A glutamine projected from a helix of the target, a DUF448 domain-containing protein from an Actinomycetota bacterium, at the point where the first and second complementarity-determining regions (CDRs) of the starting nanobody met it. All structures and binding outcomes described here were computed, and none was measured.

Target sequence, possibly a single domain of the protein: MSVTRMCVGCRNRSTTDSLIRVVCEDLQVIVDRNRTHGGRGAYVHCNLECVQSAAIRKALPRALRVSALLDLQALIAYVTQESEVINR

Starting nanobody: QVQLQESGGGLVQAGGSLRLSCAASGTTISSIDVGWYRQAPGKQREWVAGILSGGLIAYADFVKGRFTISRDNAKNTVFLQMNSLKPEDTAVYYCNRLPLKPGGPIEPWGKGTQVTVSS

Co-folded model of the target and the binder:
């Protein structure tokens, strides 16, 4: 039975198999693919709907405990390109 | 029916600039996630840049600050400003809706707009 986490976008709990872990590095939200990053992490579904919801609600700065504006470019690019690979 | 139409391609010299347009009909451009893609001869189509309905923007790594995606709601159009063009940017450029979810529906591709960059 897999561990469950809350998606910061949709606020639903899911198994970690369907979620991506993200961390903050240099005020950028980075995907922690191997879950080896030791810092504070958050979880979000790997789709643009959940990423946009998290951004609108400003859930990522709160979950990552950062008091500054975060750059989401890398996260959006990752999710977009993962969707393109699967849809091929 | 939602339709997206590409325009603005052409022939330019290396180092030059072009602005591509993706004009929407049948929907408000700000209600959809839009991406630019390109396909060079003999290569697979690849994502270039995206602008989400909420205004968030992302670029593929190869863009390296040379391209800028933007949206003009009054014209119901998404633009791709391409600067510092290289011969490697030669391709047919397409705009389409970004998929909301992996495996989700994909709209048919348009005819695209040819960009040719000469040395």
């Amino acid at each position: 039975m897999s561990v469950t986490r809350m998606c910061v976008g949709c606020r639903n709990r899911s198994t970690t198999d369907s979620l991506i872990r993200v961390v903050c590095e240099d005020l950028q939200v980075i995907v922690d693919r191997n879950r080896t990053h030791g810092g504070r992490g958050a979880y979000v579904h790997c789709n643009l709907e959940c990423v946009q919801s998290a951004a609108i609600r400003k859930a990522l700065p709160r979950a990552l405990r950062v008091s500054a504006l975060l750059d989401l470019q890398a996260l959006i690019a990752y999710v977009t390109q993962e969707s393109e690979v699967i849809n091929r | 029916q939602v339709q997206l139409q590409e325009s603005g391609g052409g022939l330019v010299q290396a180092g030059g600039s072009l602005r591509l347009s993706c004009a929407a009909s049948g929907t408000t451009i700000s209600s959809i996630d839009v991406g630019w893609y390109r396909q060079a001869p003999g290569k697979q189509r690849e994502w270039v840049a995206g602008i989400l309905s909420g205004g968030l923007i992302a670029y593929a790594d190869f863009v390296k600050g040379r391209f800028t995606i933007s949206r003009d709601n009054a014209k119901n159009t998404v633009f791709l400003q391409m600067n510092s063009l290289k011969p490697e940017d030669t391709a047919v450029y397409y705009c389409n809706r970004l998929p909301l979810k992996p495996g989700g529906p994909i709209e048919p591709w348009g005819k695209g707009t040819q960009v040719t960059v000469s040395s």

Residues were numbered sequentially along each chain, not by an antibody scheme. The glutamine, target Q52, hydrogen-bonded to binder D33 and S53. CDR3 lay across target N47 to E49 and the C-terminal tail, while the framework met target A77, T80, Q81, E84 and R88. Each variant was made from the best design so far, called the incumbent, and all mutations were in the binder.

## Variant 1: G103Y

G103Y replaced a CDR3 glycine whose backbone hydrogen-bonded to target N87. The mutation was predicted to be severely damaging, and the starting design remained the incumbent. The variant could not be placed reliably on the target. Glycine allows backbone shapes that other residues resist, so the loop may have needed that freedom or lacked room for a ring.

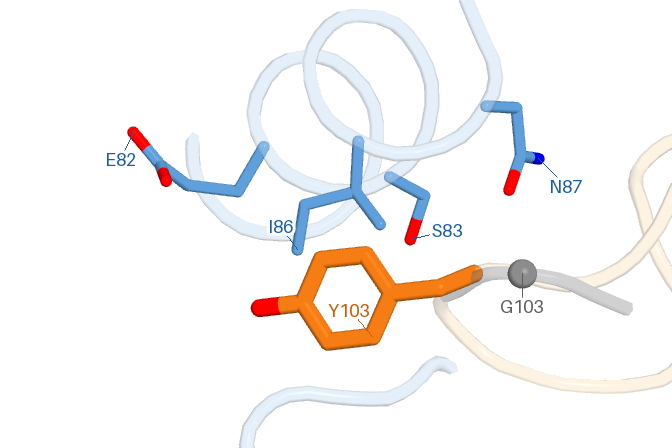
G103Y overlaid on the earlier pose near target S83, I86 and N87, with the old side chain gray, the new one orange and target residues blue. The close-ups each come from a single predicted structure, whose polar contacts are dashed; the description keeps to bonds found in a majority of the models.

## Variant 2: L52I+Y59P+L98F+P102K

In CDR2, L52 rested against target L48, Q52 and I76, and Y59 grazed target Q73 and A77. In CDR3, L98 touched target L48, and P102 lay on target N47, S83 and I86. Replacing all four was predicted to be highly damaging, and the set was discarded. No dependable binding geometry emerged. Proline may have distorted the CDR2 strand, or the reshaped hydrophobic residues may have fitted poorly around target L48, but no mutation was isolated.

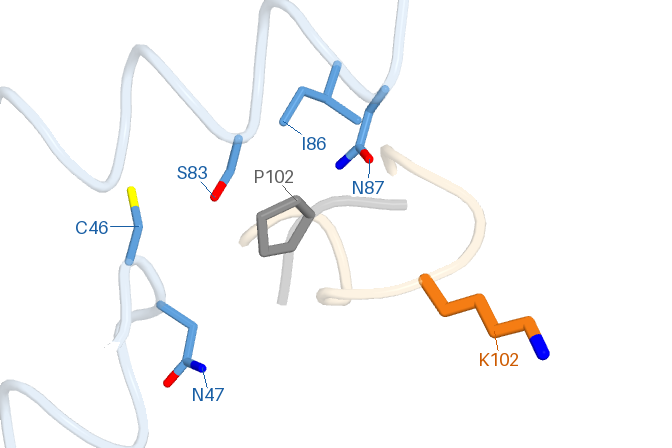
P102K overlaid on the earlier pose beside target N47, S83 and I86.

## Variant 3: G54V

G54V added a side chain to a CDR2 position that only brushed target Q52. It was predicted to be advantageous, and the variant became the incumbent. The valine settled against target Q52 and I56. A small branched hydrocarbon suits an isoleucine neighbour, so the gain probably came from covering more nonpolar surface on this helix.

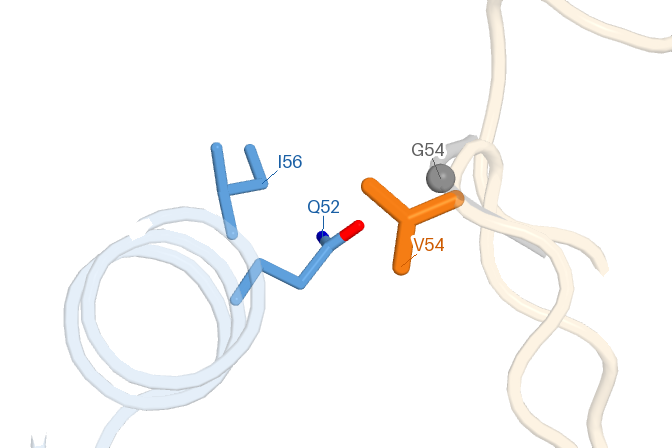
G54V with target Q52 and I56.

## Variant 4: K101Y

K101 of CDR3 leaned on target N47 and formed a salt bridge with target E49. Tyrosine here was predicted to be damaging and was not kept. It still touched target N47, but the salt bridge disappeared, as did a backbone hydrogen bond between binder L100 and target E49. The bulky, neutral ring probably unsettled the adjacent backbone without compensating for the lost charge pair.

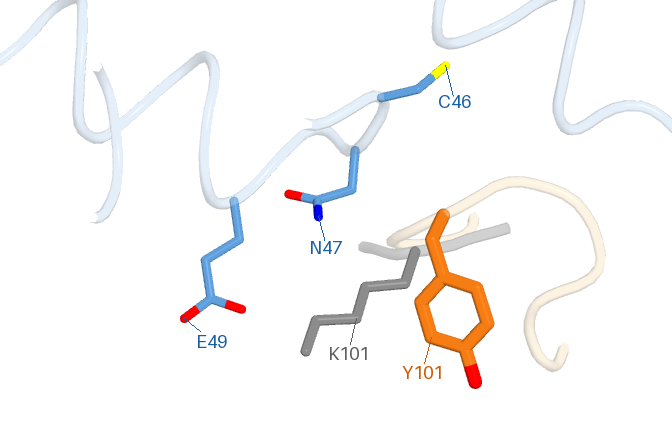
K101Y with target C46, N47 and E49.

## Variant 5: S53T+L56I+A58L+Y59Q

These mutations all fell in CDR2. S53 hydrogen-bonded to target Q52, L56 touched target I76, A58 sat against target Q73, I76 and A77, and Y59 skimmed target Q73 and A77. Together they were predicted to be severely damaging, leaving the incumbent unchanged. The modelled complex was too uncertain to interpret. One possibility was that leucine overfilled the space alanine had occupied against the helix.

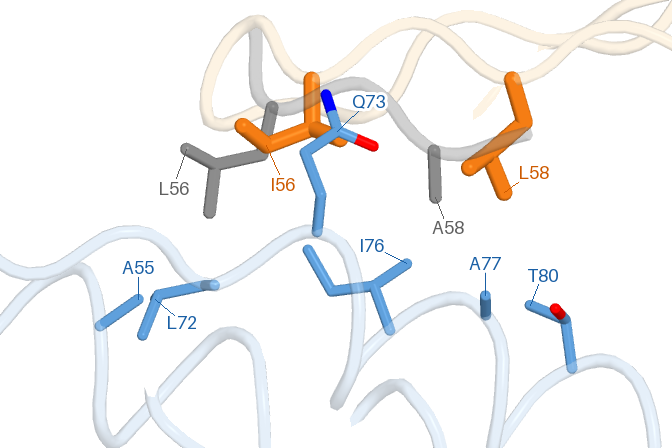
A58L and L56I with target L72, Q73, I76 and A77.

## Variant 6: P102N

P102N removed the CDR3 proline lying against target N47, S83 and I86. The change was predicted to be tolerated, with no clear gain, so the incumbent stood. Asparagine hydrogen-bonded to the backbone of target C46, binder G104 gained a backbone bond with target S83, and binder P99 met target E84. Binder R45, K101 and I106 lost contacts with target R88, N47 and N87, respectively. The gains and losses appeared to cancel.

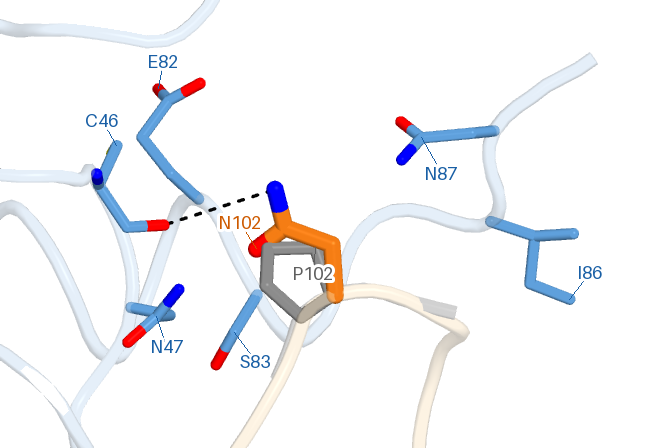
P102N with target C46, N47, S83 and I86.

## Variant 7: I57V

I57V shortened a CDR2 side chain in glancing contact with target Q73. Valine was predicted to be tolerated, making little difference, and was not adopted. It only skimmed target Q73 and I76, consistent with a peripheral position. The backbone hydrogen bond from binder R45 to target R88 vanished without evident cost.

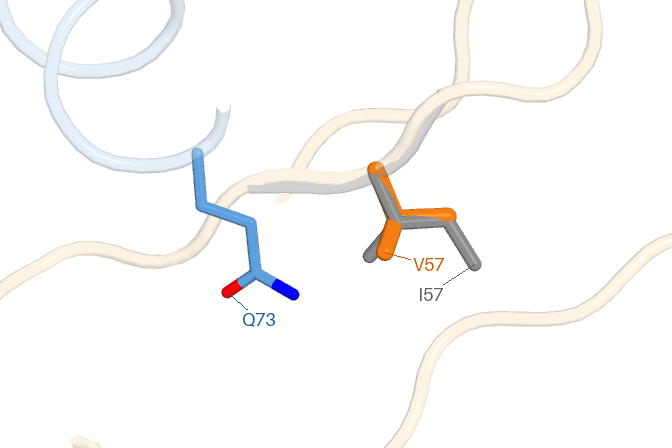
I57V beside target Q73.

## Variant 8: D33F

D33F exchanged the CDR1 aspartate that hydrogen-bonded to target Q52 for an aromatic residue. Predicted to be advantageous, it joined G54V in the incumbent. The ring lay across target L48, E49 and Q52. Binder S53 gained a backbone hydrogen bond to target Q52, and binder P99 closed against target S83 and E84. Target E49 lost its salt bridge with binder K101 and its backbone bond with binder L100, and binder P102 left target N47. Broader nonpolar contact apparently outweighed these losses, and removing a negative charge near target E49 may also have helped.

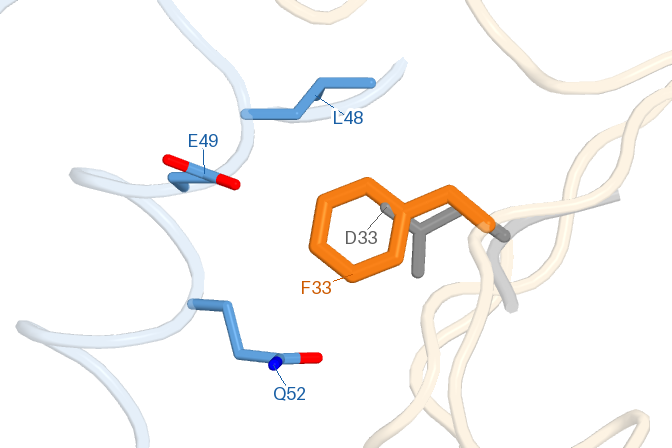
D33F with target L48, E49 and Q52.

## Variant 9: S53P+I57T+P99R+K101S

In CDR2, S53 bonded to target Q52 through backbone and side chain, while I57 grazed target Q73 and I76. In CDR3, P99 rested on target S83 and E84, and K101 on target N47. The combination was predicted to be advantageous, and all four mutations were carried forward.

P53 now leaned on target Q52, and T57 stayed peripheral. R99 lay against target S83 and hydrogen-bonded to its backbone, while S101 kept touching target N47 and added a backbone hydrogen bond to target S83. Binder L56 reached target L72 and binder L100 settled on target L48, whereas binder L52 and P102 left target L48 and I86, respectively. Better anchoring of CDR3 at the helix end and a stiffer CDR2 were plausible explanations, though no single mutation could be credited.

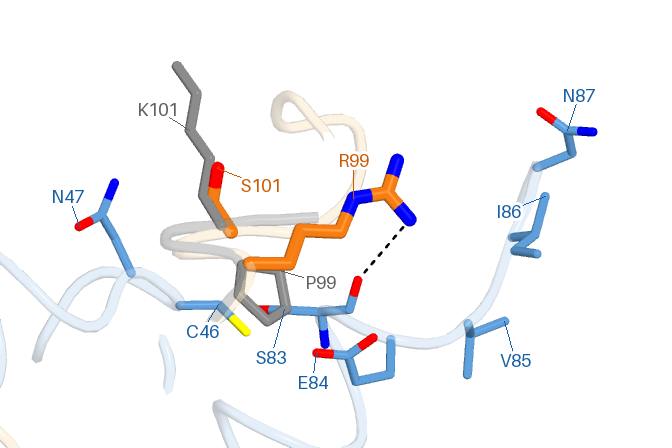
P99R and K101S with target N47, S83 and E84.

## Variant 10: P53T+V54A+T57I+R99Q

Binder P53 and V54 both touched target Q52, with V54 also reaching target I56. T57 brushed target Q73 and I76, and R99 bonded to the backbone of target S83. This set was predicted to be strongly damaging and was dropped. A54 no longer reached target I56, Q99 touched target S83 without the hydrogen bond, and binder L100 stopped resting on target L48. New hydrogen bonds from binder T53 to target Q52 and from the binder Y59 backbone to target Q73 did not compensate, suggesting that the lost interactions mattered more.

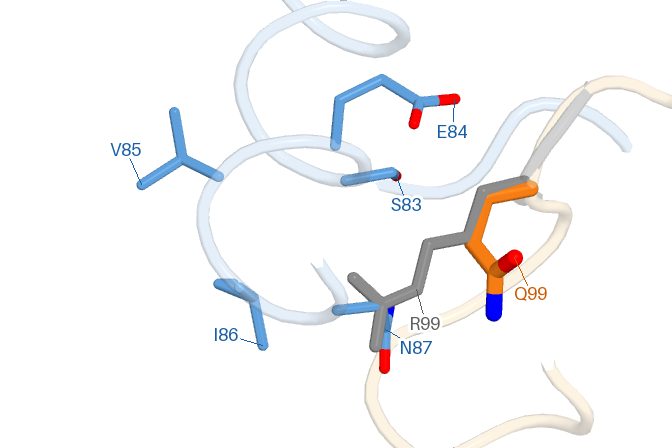
R99Q with target S83, E84 and V85.

## Variant 11: T57N

T57N altered the CDR2 threonine at the fringe of target Q73 and I76. It was predicted to be tolerated, about level with the incumbent, which was retained. Asparagine formed a hydrogen bond to target Q73. At the edge of an interface, such a bond may merely replace one with water.

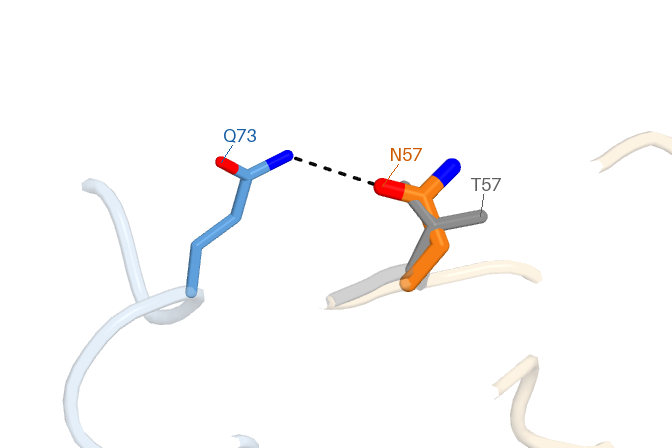
T57N beside target Q73.

## Variant 12: F33D+P53S+R99P+S101K

Four positions returned to their starting residues. F33 had covered target L48, E49 and Q52, P53 had touched target Q52, and R99 and S101 had bonded to target S83. The reversion was predicted to be damaging and was not kept. D33 and S53 regained hydrogen bonds to target Q52, and K101 its salt bridge with target E49. However, the ring contacts and bonds to target S83 were gone, and binder L56 and L100 lost packing. The incumbent's closer fit thus seemed worth more than the restored polar pairs. Because T57 remained, it was unlikely to explain the earlier gains alone.

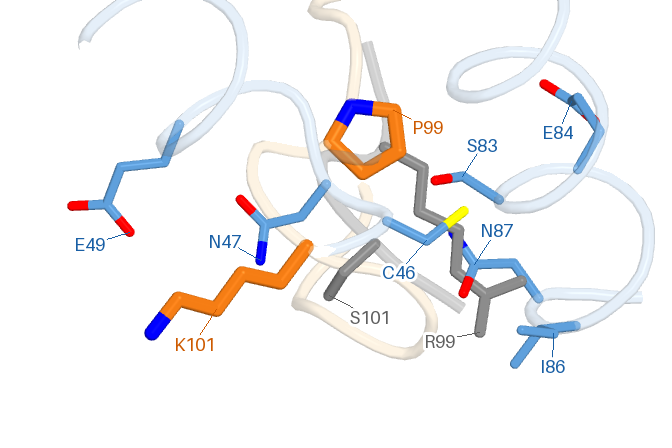
R99P and S101K with target N47, E49 and S83.

## Variant 13: L52S+A58M+R99N+L100Y

In CDR2, L52 bridged target Q52 and I76, and A58 abutted target Q73, I76 and A77. In CDR3, R99 bonded to target S83, while L100 lay on target L48 and E49 and paired with the backbone of the former. The variant was predicted to be severely damaging, and the incumbent stood. With no trustworthy placement, the cause remained uncertain. Serine may have left a hydrophobic gap, while methionine and tyrosine may have crowded closely fitted positions.

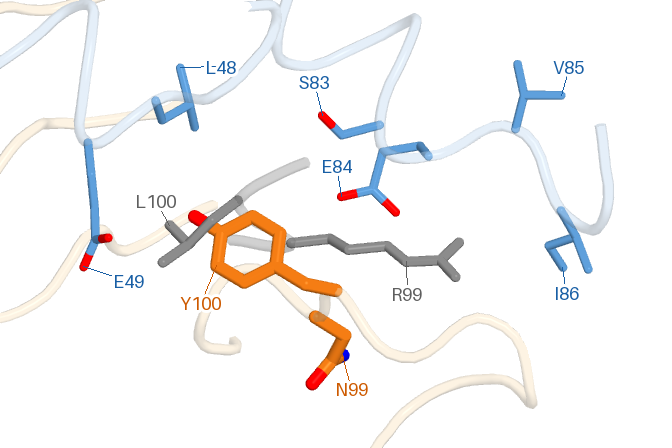
L100Y and R99N overlaid on the earlier pose near target L48, E49 and S83.

## Variant 14: F33L+R99N+S101N+P102Y

F33 of CDR1 spanned target L48, E49 and Q52. In CDR3, R99 and S101 bonded to target S83, and P102 touched target C46 and S83. Their joint replacement was predicted to be highly damaging and was rejected. The nanobody shifted on the target. L33 only grazed target L48, N99 had no stable partner, and Y102 skimmed target S83 and N87, although N101 hydrogen-bonded to target E49. Binder L56 and L98 lost target L72 and L48, respectively. Weakening both loops at once probably let the interface slip.

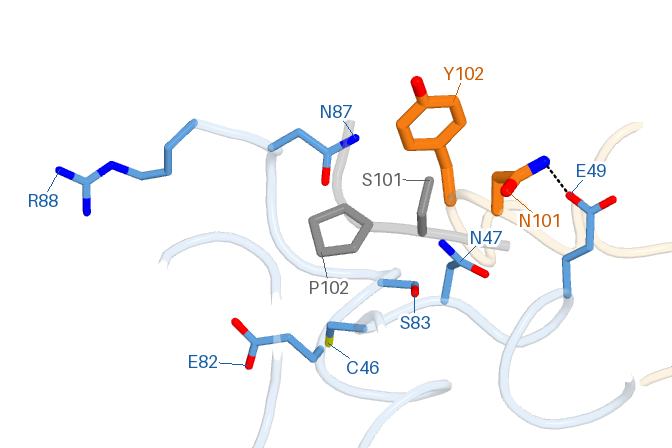
S101N and P102Y with target N47, E49, S83 and N87.

## Variant 15: I32L

I32L changed a CDR1 residue with no persistent target contact. The swap was predicted to be tolerated, with essentially no effect, and was not carried forward. Leucine likewise stayed clear of the target, which probably explained why this conservative change mattered so little.

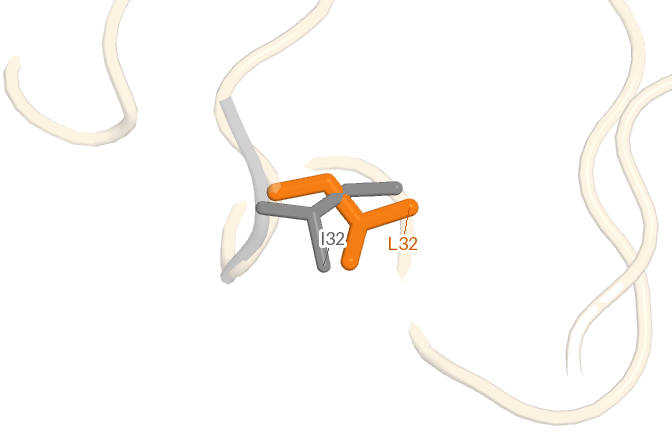
I32L, with no target residue near enough to be drawn.

## Variant 16: P53L+L98Q+L100M+S101A

P53 of CDR2 touched target Q52. In CDR3, L98 and L100 both lay against target L48, L100 also met target E49, and S101 contacted target N47 and S83. Predicted to be strongly damaging, the set left the incumbent in place. L53 and Q98 kept their partners, with L53 adding a backbone hydrogen bond. M100 retained the backbone pairing with target L48 but lost its packing, A101 lost the bond to target S83, and binder L56 left target L72. A looser CDR3 and a polar amide beside target L48 were likely contributors.

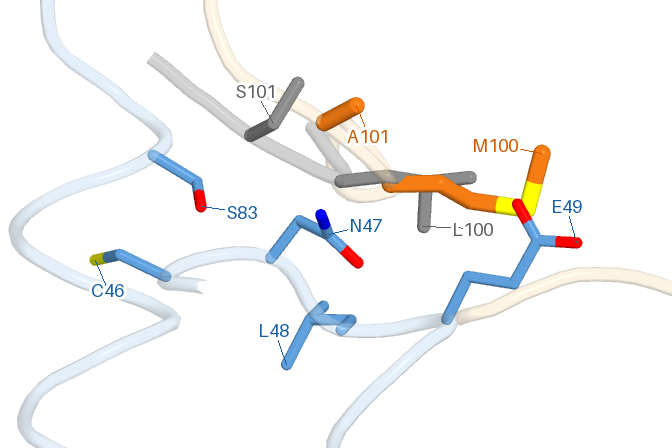
L100M and S101A with target N47, L48, E49 and S83.

## Variant 17: F33Y+L52T+P53F+L56I

Binder F33, L52 and P53 surrounded target Q52, with F33 extending to target L48 and E49 and L52 to target I76. Binder L56 covered target L72 and I76. Changing this CDR1 and CDR2 cluster was predicted to be severely damaging, and none of it was kept. No credible complex was obtained, so contacts could not explain the result. The β-branched threonine and isoleucine may have fitted less well than the leucines, or the new ring at position 53 may have been too large.

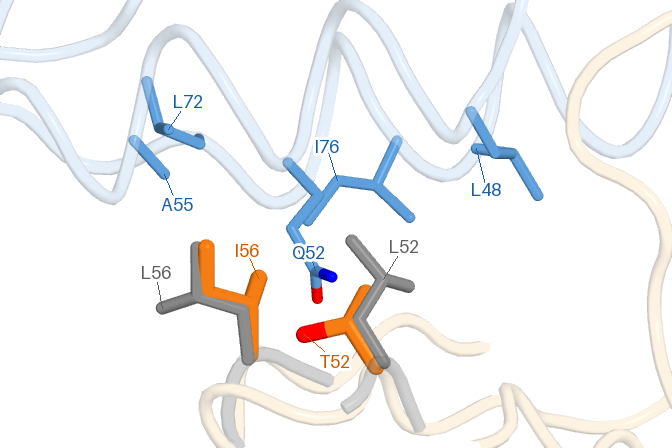
L52T and L56I overlaid on the earlier pose near target Q52, L72 and I76.

## Variant 18: L98N

L98N placed an amide at the CDR3 position that rested on target L48. It was predicted to be damaging, and leucine was retained. Asparagine left target L48 and only brushed target T80 and E84. Binder F33 exchanged target E49 and Q52 for T80, binder L52 moved from target Q52 to L48, and binder L100 gained a backbone bond with target E49. This single mutation suggested that the leucine pair both buried nonpolar surface and held neighbouring residues in register.

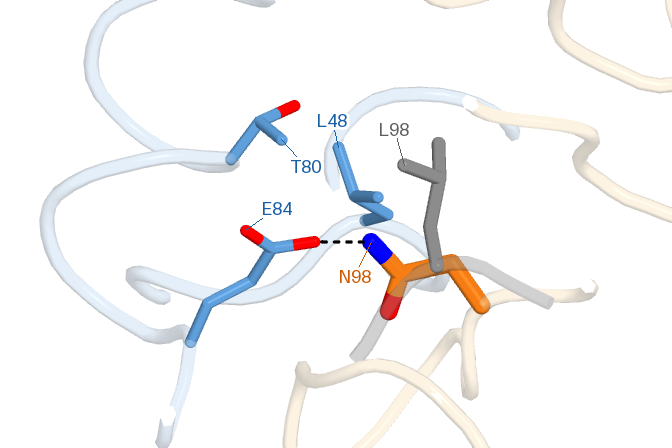
L98N with target L48, T80 and E84.

## The resulting design

The best design was variant 9, which carried D33F+S53P+G54V+I57T+P99R+K101S. Its predicted binding was far better than that of the starting nanobody, and its interface was modelled with confidence.

Final sequence: QVQLQESGGGLVQAGGSLRLSCAASGTTISSIFVGWYRQAPGKQREWVAGILPVGLTAYADFVKGRFTISRDNAKNTVFLQMNSLKPEDTAVYYCNRLRLSPGGPIEPWGKGTQVTVSS

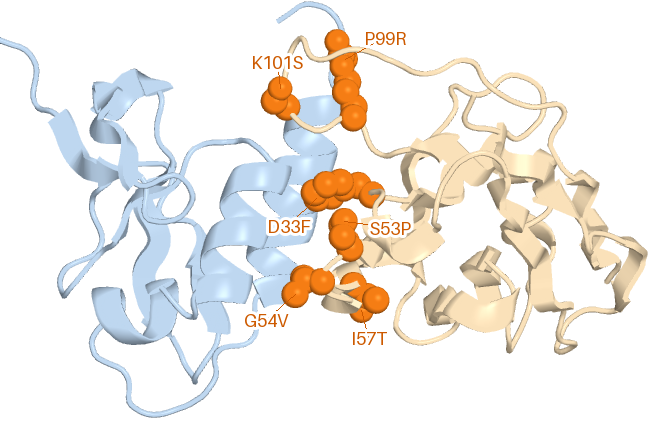
The whole final complex, with the target pale blue, the binder pale orange and side chains that differ from the start as orange spheres.

The predictions favored a closely fitted nonpolar surface over the target helix bearing L48, Q52 and I56. The clearest evidence, from single mutations, supported an aromatic ring at binder position 33, valine over glycine at 54 and a hydrophobic leucine at 98. Binder L52, L56 and the small A58 covered the region around target I76, and L100 lay on target L48 and E49, but these were varied only in groups. P53 against target Q52, and R99 and S101 bonded to target S83, were likewise favored as a set. Framework Y37 and W47, which met the target helix between A77 and E84, were never varied.

Binder positions 32 and 57 accepted modest substitutions, and 102 accepted asparagine. The predictions disfavored tyrosine at 101 or 103, a polar residue at 98, and combinations that enlarged A58 or replaced the interface leucines. They also gave little reason to trade nonpolar contact for additional hydrogen bonds to target Q52 or a salt bridge with target E49.